# Recognition of COQ7 by a helical minibinder

The target is the ubiquinone biosynthesis protein COQ7 from an Oceanospirillaceae bacterium, and the binder is a 91-residue miniprotein with four helices.

Target sequence: MQSFGDIVAPSFVKQSFSRFMLRELRSDHAGEMGAVYIYKGVLAVTRDARVRNFAHNHLATEIQHLYFFDQWLPSNQHSKLIALWKLSGFLLGALSALMGKKVLFITIAAVETFVVKHYAQQINYLQTQGSQQEQALLPILEQLQAEEQHHRDDAEGRLMPNGPLAKLWCAVVGCGSALAVTIAKRV

Starting design: QKKKEEMLKEAEEDFKEAAKSLGFSKDEFKKLLKDFAKTNSREAYKSFADFFYSAVAKVLKKNGVDLDEFPKGRKQVDKALEKFIEEERKR

Predicted starting complex, target first:
């Protein structure tokens, strides 16, 4: 897998970013922390070797994403609710894994679908309204989106036809993700 | 993709109704979340986990799924949660 670490990010300069982008970046850091803890929650409860391999492979990528935001984005721009995002991710991962590997793959596919769309909206903003300085983030956001799309496609490739419980759980996850991002942008 | 988006929109309405029936004030919830982030207390972690379970259980029950019928799964998650809390409080 190509590492996004091959892309050189501009130095973080707060004045280069609109308030909109600063809120978006805050939510991106929070989301990557949540994603790391989804897989930690899965690994805390599952004994299925195939699920564990899936989780370890995805976790490795999410750790790289989190590391980038952790070191690039100053701590005063991080969400004040980081512990909550860790806990929410952990609970989501653990609960979905215990409900079965099908529910887990549906959960991951739903989360990654939301994340891919979230990054797409940021990329569109930068392309149409972003300043020249903000547009320097495009290669980074595009790589993040591509890697999350690969995670989505991996989870979807493991799915079988859905039942009513799977549909409901997917919807709960999608709504929860949207709510978490809304909060993380402001806090 | 299309089927998942439609399912998401349908459940958004169920989730909104569940949130209303839980009766939480937007301002009270924000204050609780901010206090959670400041205290790092065992009680704060457990309170939020209980909220998380309650919100999920309510939405599932309105759609014919009773989460209380999975008691062993809940025990496993609770056990993992205790370890998570211990690890996070050491940091």
């Amino acid at each position: 897998m190509q590492s996004f670490g091959d892309i050189v990010a501009p130095s973080f300069v707060k004045q280069s970013f609109s308030r909109f982008m600063l809120r978006e970046l805050r939510s991106d850091h929070a989301g990557e922390m949540g994603a790391v803890y989804i897989y930690k929650g899965v690994l805390a409860v599952t004994r299925d070797a195939r699920v564990r391999n899936f989780a370890h492979n995805h976790l490795a990528t999410e750790i790289q994403h989190l590391y980038f935001f952790d070191q690039w984005l100053p701590s005063n721009q991080h969400s004040k609710l980081i512990a909550l995002w860790k806990l929410s991710g952990f609970l989501l991962g653990a609960l979905s894994a215990l409900m079965g590997k099908k529910v887990l793959f549906i959960t991951i596919a739903a989360v990654e679908t939301f994340v891919v769309k979230h990054y797409a909206q940021q990329i569109n903003y930068l392309q149409t309204q972003g300043s020249q300085q903000e547009q320097a983030l495009l290669p980074i956001l595009e790589q993040l989106q591509a890697e999350e799309q690969h995670h989505r496609d991996d989870a979807e490739g493991r799915l079988m036809p859905n039942g009513p419980l799977a549909k409901l759980w997917c919807a709960v996850v999608g709504c929860g993700s949207a709510l978490a991002v809304t909060i993380a942008k402001r806090v | 993709q299309k089927k998942k988006e439609e399912m998401l929109k349908e459940a958004e309405e169920d989730f909104k109704e569940a949130a209303k029936s839980l009766g939480f004030s937007k301002d009270e919830f924000k204050k609780l979340l901010k206090d959670f982030a400041k205290t790092n207390s065992r009680e704060a972690y457990k309170s939020f986990a209980d909220f998380f379970y309650s919100a999920v259980a309510k939405v599932l029950k309105k759609n014919g799924v009773d989460l209380d019928e999975f008691p062993k799964g809940r025990k496993q998650v609770d056990k993992a949660l205790e370890k998570f809390i211990e690890e996070e409080r050491k940091r």

The starting design lies along a largely hydrophobic helical stretch of the target, from A83 to L98. Binder F36, Y45 and F48 gather around target L87, while binder F52 covers target L91, L92 and L95. The end of the binder's third helix and the following loop reach target L165, L168, W169 and V172. On the fourth helix, binder F84 sits among target Y37, K86, L87 and F90, with binder E88 making polar contacts beside it.

Each candidate is made from the best design so far, called the working design, and compared with it. All structures and outcomes here express how a prediction model sees the interface, and none was measured in a laboratory.

1. The first candidate is A11Y/L33F. Binder A11 has no steady contact, and L33 only grazes target L81, L84 and I183. Predicted binding is essentially unchanged, so the starting design stays. The new F33 rests against target L84 and I183, and Y11 brushes target T182, but the added aromatic bulk brings no evident benefit.

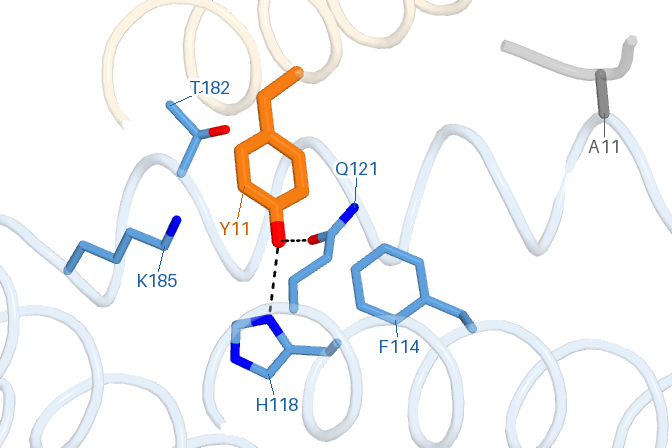
A11Y near target H118, Q121 and T182, with the old binder laid onto the new pose, the old side chain gray, the new one orange and target residues blue. Each close-up shows one of several predicted models, with close polar atoms joined by dashes; a bond that most other predictions lack is treated as absent in the text.

2. Y45H/A49V alters the third helix, where Y45 lies against target L87 and A49 just reaches target L91. The candidate scores below the working design. H45 keeps its partner and V49 meets both leucines, but binder F52 loses target L92, and binder E88 loses its hydrogen bond to target Y37. The branched valine may nudge the helices out of register, though the histidine could also contribute.

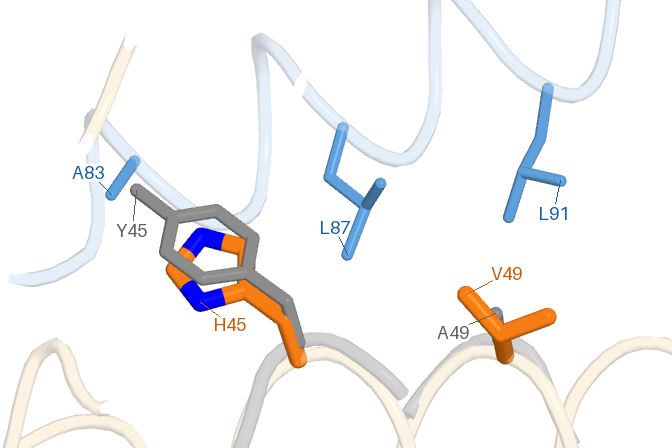
Y45H/A49V with target A83, L87 and L91.

3. F52M/F84M exchanges two rings for flexible chains. Binder F52 covers target L91, L92 and L95, and F84 contacts target Y37, K86, L87 and F90. Predicted affinity falls sharply, and the binder can no longer be placed reliably. Methionine is still hydrophobic, which suggests that shape and rigidity matter at one or both sites.

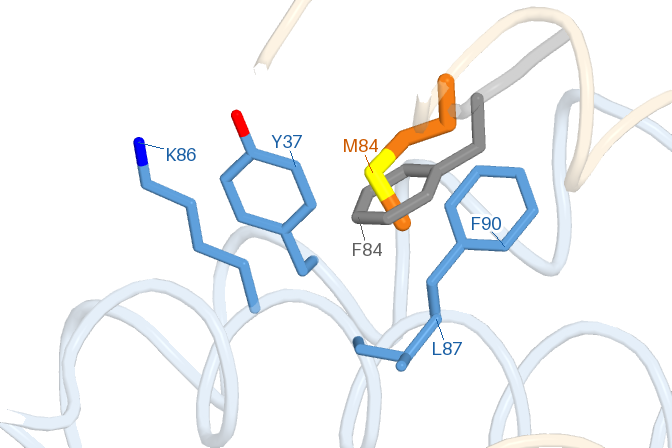
F84M among target Y37, K86, L87 and F90.

4. In A49S/F52L, both original residues face target L91, A49 lightly and F52 as part of its hold on the target's L91, L92 and L95. The predicted effect is negative. S49 only skims target L87 and L91, and L52 only skims target S88 and L91, although binder L60 gains target W169. Leucine probably cannot span the patch as the ring does, and a polar serine may suit it poorly.

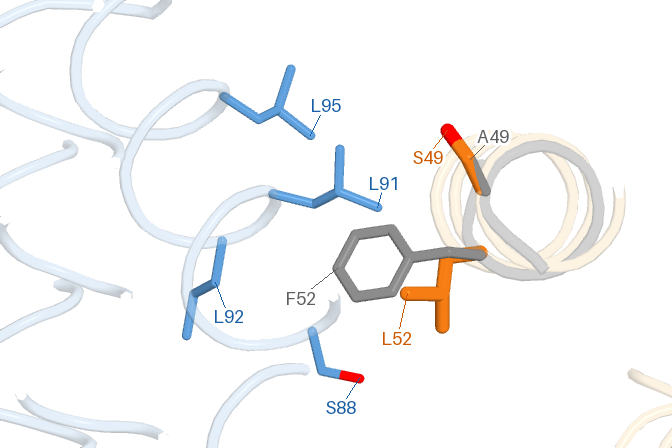
A49S/F52L beside target S88, L91, L92 and L95.

5. F15Q/K34E replaces a first-helix ring resting on target L179 and reverses a second-helix charge that has no steady partner. The candidate scores about level with the working design and is not kept. Q15 lies against target T182, binder M7 reaches target F20 and Y125, and binder L60 meets target W169. The first helix seems able to settle in another way, perhaps offsetting the lost ring.

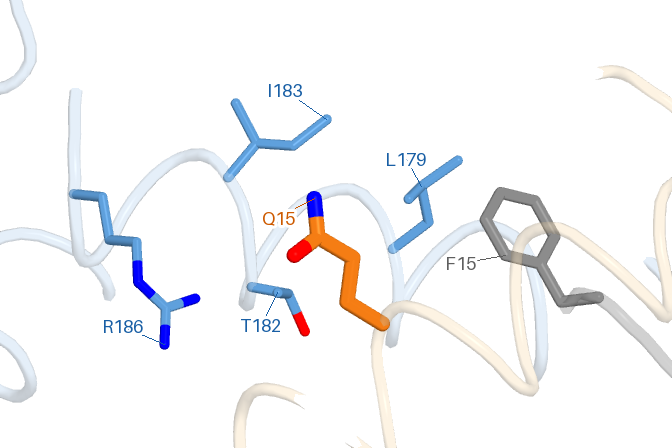
F15Q with target L179, T182, I183 and R186, the old binder laid onto the new pose.

6. V77T/E88K changes the fourth helix. V77 touches target A94 and L98, while E88 forms a hydrogen bond to target Y37 and a salt bridge with target K86. Predicted binding is greatly reduced, and no dependable pose emerges. A lysine would be expected to repel target K86, and threonine puts a hydroxyl into a nonpolar contact, so either could be responsible.

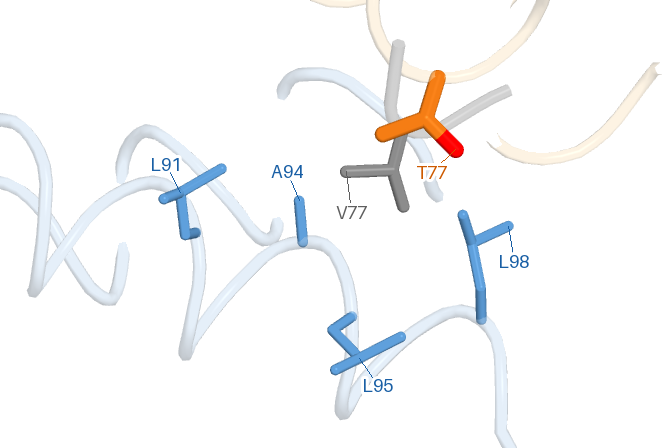
V77T near target L91, A94, L95 and L98, the variant laid onto the earlier design's pose.

7. A11V/A80Y enlarges two alanines: A11, without a steady partner, and A80, which sits against target F90. The predicted effect is strongly negative, leaving the binder's position uncertain. Since position 11 accepts tyrosine in candidate 1, the likelier cause is crowding between the new Y80 and target F90.

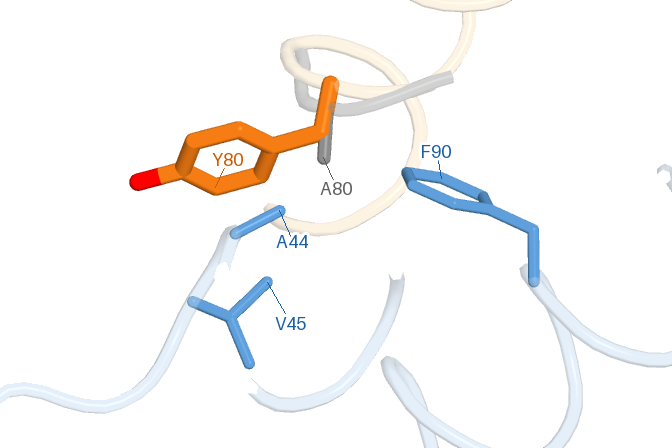
A80Y with target A44, V45 and F90.

8. Q1H/F84L pairs a replacement at the binder's free N-terminal residue with one at F84, the ring among target Y37, K86, L87 and F90. The candidate scores far below the working design and yields no trustworthy complex. Because Q1 makes no steady contact, suspicion falls on position 84, where leucine lacks the broad face that phenylalanine offers its aromatic neighbours.

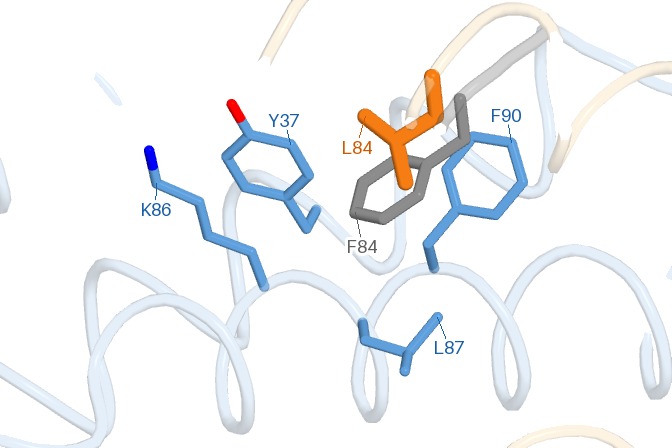
F84L among target Y37, K86, L87 and F90.

9. A49K/F84L combines the same replacement of F84 with a lysine at A49, which lightly touches target L91. Predicted affinity drops steeply, again without a reliable pose. A charge beside the target's leucines is probably costly, but the loss of the ring may be enough, as every candidate lacking F84 has fared similarly.

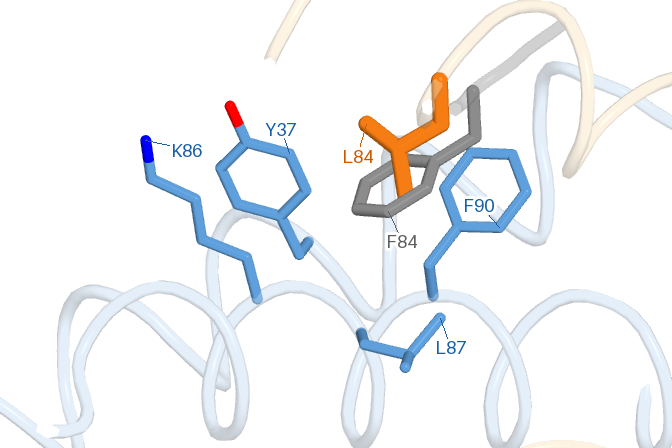
The F84L replacement beside target Y37, K86, L87 and F90.

10. L60A/L81M concerns two binder leucines with marginal contacts, L60 near target L165 and L81 near target L87, F90 and L91. The pair is expected to reduce affinity greatly. M81 settles on target L91 and A60 has no steady contact, while binder F36 loses target L87 and binder V56 loses target W169. These losses elsewhere hint that one or both leucines help hold the binder's helices in position.

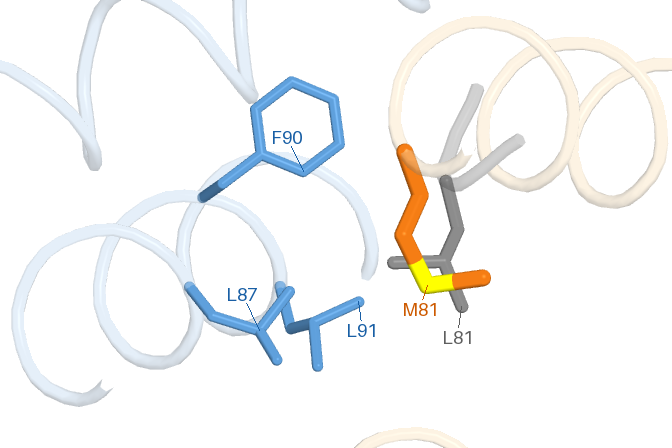
Binder L81M with target L87, F90 and L91.

11. L33I/F36I places two isoleucines on the second helix. L33 grazes target L81, L84 and I183, and F36 covers target A83, L84 and L87. Predicted binding is improved, and this becomes the working design. I33 fits against target L81 and L84, I36 keeps target A83 and L84, and binder L60 gains target W169. Closer packing at position 33 is a plausible reason, though the replacements are not tested separately.

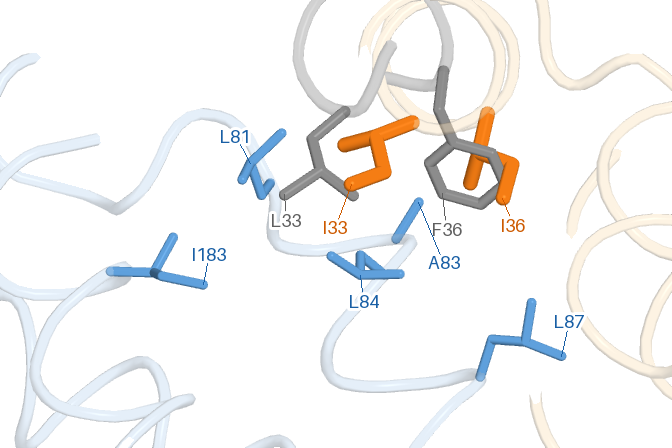
L33I/F36I with target L81, A83, L84, L87 and I183.

12. A37W/A49V adds bulk at A37, which skims target K80, L81 and A83, and at A49, which now rests on target L91. The candidate scores far below the working design, with no credible placement. Tryptophan may simply not fit, and valine at position 49 has now appeared in two unfavourable candidates, so both sites may be short of room.

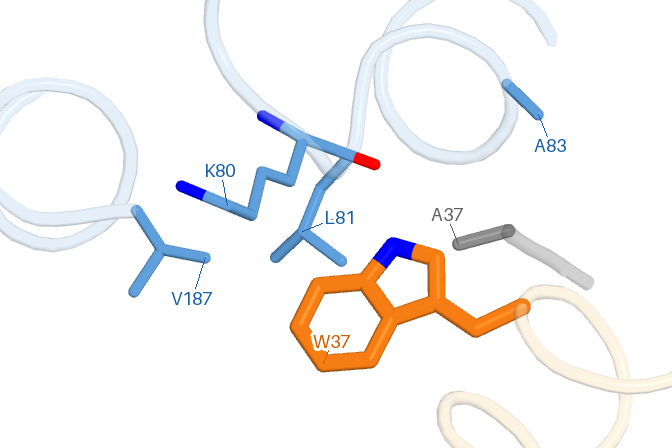
A37W near target K80, L81, A83 and V187, the variant laid onto the earlier design's pose.

13. K4L/K26L removes two positive charges from the binder. K4 just reaches target Q121, and K26 has no steady partner. Predicted affinity rises, and both replacements are carried forward. L4 brushes target L81 and V187, while L26 still makes no steady contact. Elsewhere, binder M7, L22 and F24 gain target V187, C175 and L179, respectively. The benefit may come from a reseating of the first helix and its loop, since the leucines' own contacts explain little.

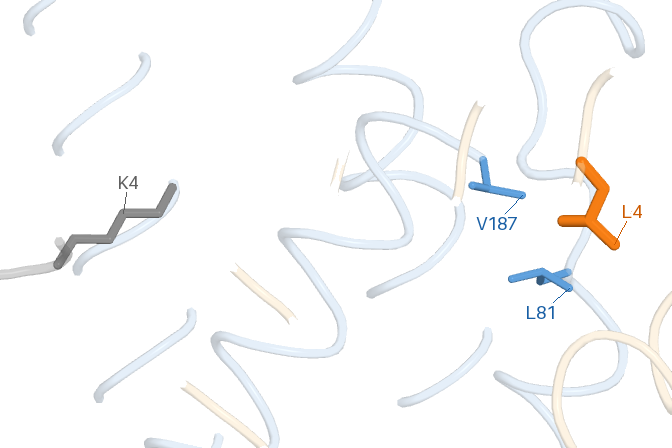
K4L with target L81 and V187, the old binder laid onto the new pose.

14. I36F/G73A restores the ring where I36 touches target A83 and L84, and adds a methyl group where G73 grazes target L98. The predicted effect is positive, making this the working design. F36 regains target L87, and A73 lightly meets target L95 and L98. Binder Y53, F70 and L81 gain target L91, L95 and F90, respectively, although binder D14 loses a salt bridge with target R186 and binder V77 loses target L98. The ring's reach may help, as may alanine's greater preference for a helix.

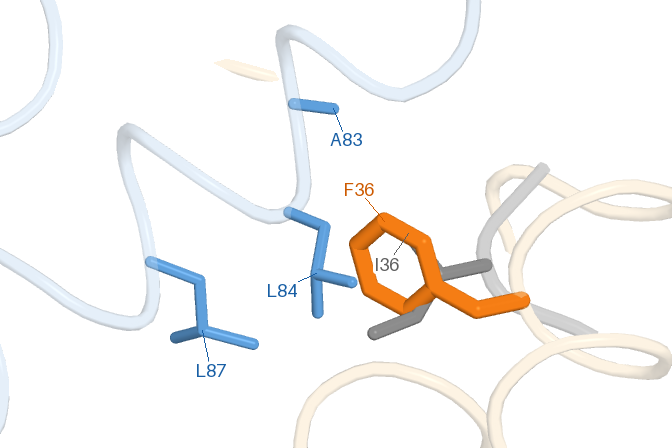
I36F beside target A83, L84 and L87.

15. F70Q/A73F moves a ring along the fourth helix. F70 lies on target L95, and A73 skims target L95 and L98. Predicted binding is about the same, and the working design stands. F73 covers target L95, L98 and M99, but Q70 has no steady contact, and binder V77 and L81 lose target A94 and F90, respectively. The gains and losses appear to cancel.

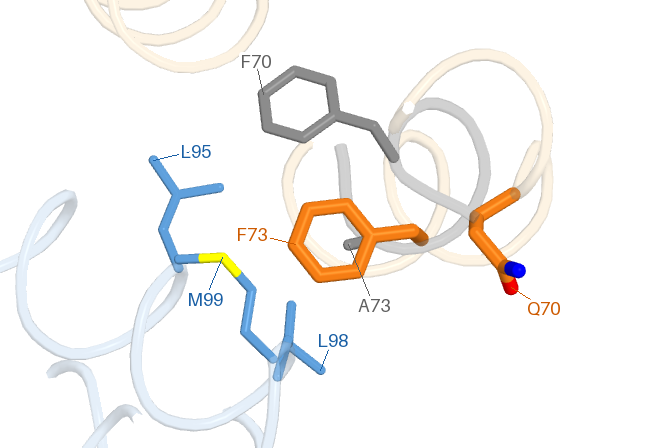
F70Q/A73F with target L95, L98 and M99.

16. K3I/Y45K replaces K3, which sits near the like-charged target R26, and Y45, which rests on target L87. The predicted effect is neutral, and neither replacement is kept. I3 meets target K80, while K45 maintains the contact with target L87, presumably through its hydrocarbon stem. Position 45 may therefore not need a ring, unless relief of repulsion at position 3 hides a cost.

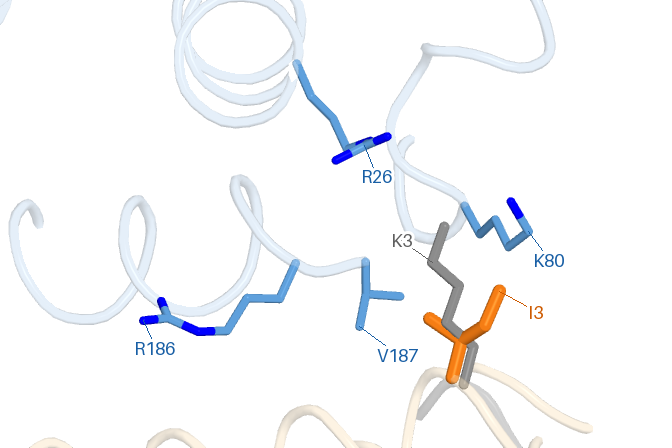
K3I near target R26, K80, R186 and V187.

17. Y45F/A80Y removes a hydroxyl from the binder residue on target L87 and enlarges the alanine facing target F90. Predicted affinity falls a long way, and the complex has no reliable arrangement. The change at position 45 is conservative and A80Y also appears in candidate 7, so crowding at position 80 is the simplest inference.

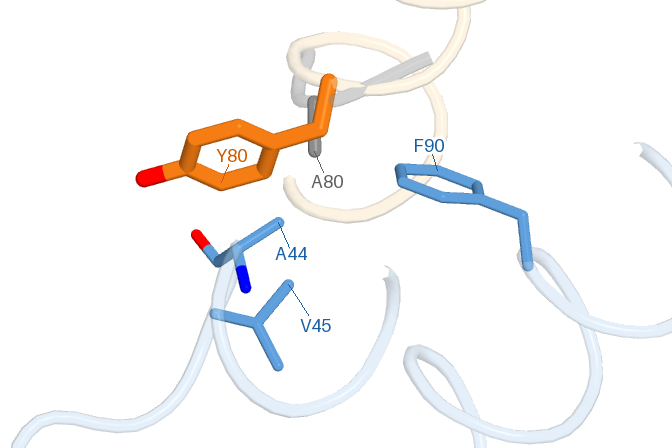
A80Y beside target A44, V45 and F90.

18. K3M/L22I alters both ends of the first helix, with K3 near target R26 and L22 against target V172 and C175. The candidate scores below the working design. M3 only brushes target K80, and I22 keeps target C175 but loses target V172. As candidate 16 tolerates the removal of K3, isoleucine's different branching at position 22 is the likelier cause.

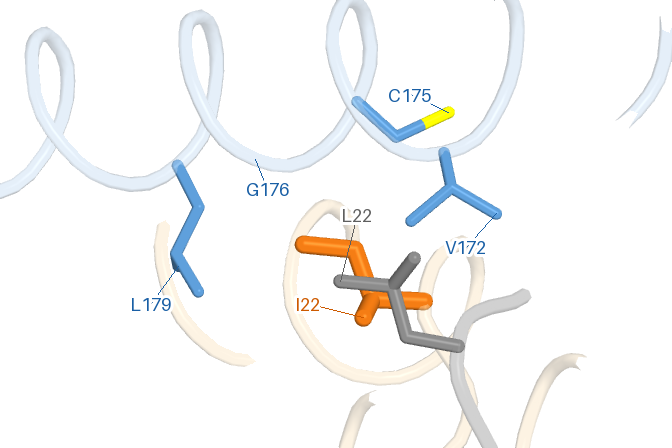
L22I with target V172, C175, G176 and L179.

The best design overall is candidate 14, which differs from the start by K4L/K26L/L33I/G73A, position 36 having returned to phenylalanine. It scores far above the starting design, and its interface is predicted with confidence.

Final design: QKKLEEMLKEAEEDFKEAAKSLGFSLDEFKKLIKDFAKTNSREAYKSFADFFYSAVAKVLKKNGVDLDEFPKARKQVDKALEKFIEEERKR

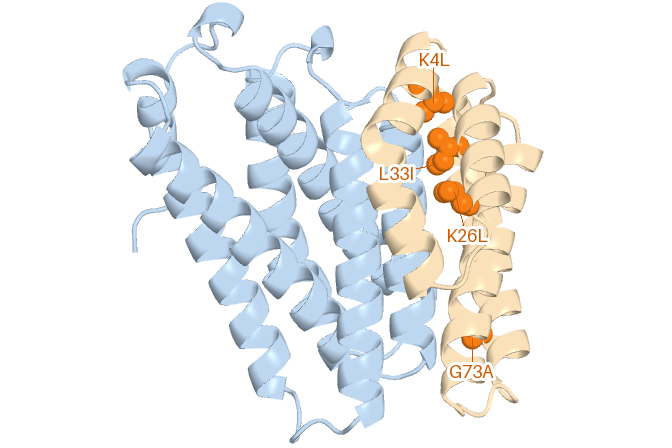
The whole final complex, with the target pale blue, the binder pale orange and the side chains that differ from the start as orange spheres.

The predictions favor a binder that covers the target's hydrophobic stretch from A83 to L98 with well-placed rings. Binder F36, F48 and F52 lie over its leucines, and binder F84 occupies the site between target Y37 and F90. The case for a ring is strongest at position 84 and suggestive at 52. Beside them, the favored designs keep an acidic E88 to pair with target Y37 and K86, and alanines at binder positions 37, 49 and especially 80, where space appears tight.

Around this core, the predictions favor aliphatic side chains of fitting shape: isoleucine at binder position 33, leucines at 22, 60 and 81, and a first helix seated along the target from V172 to V187. Binder L4, L26 and A73 accompany improvements despite little direct contact, while positions 3, 11, 15, 45 and 70 appear more permissive. The changes to avoid are shrinking the central rings, enlarging the close-set alanines and placing a positive charge opposite target K86. Because every candidate carries two replacements, each preference at a single position remains an inference.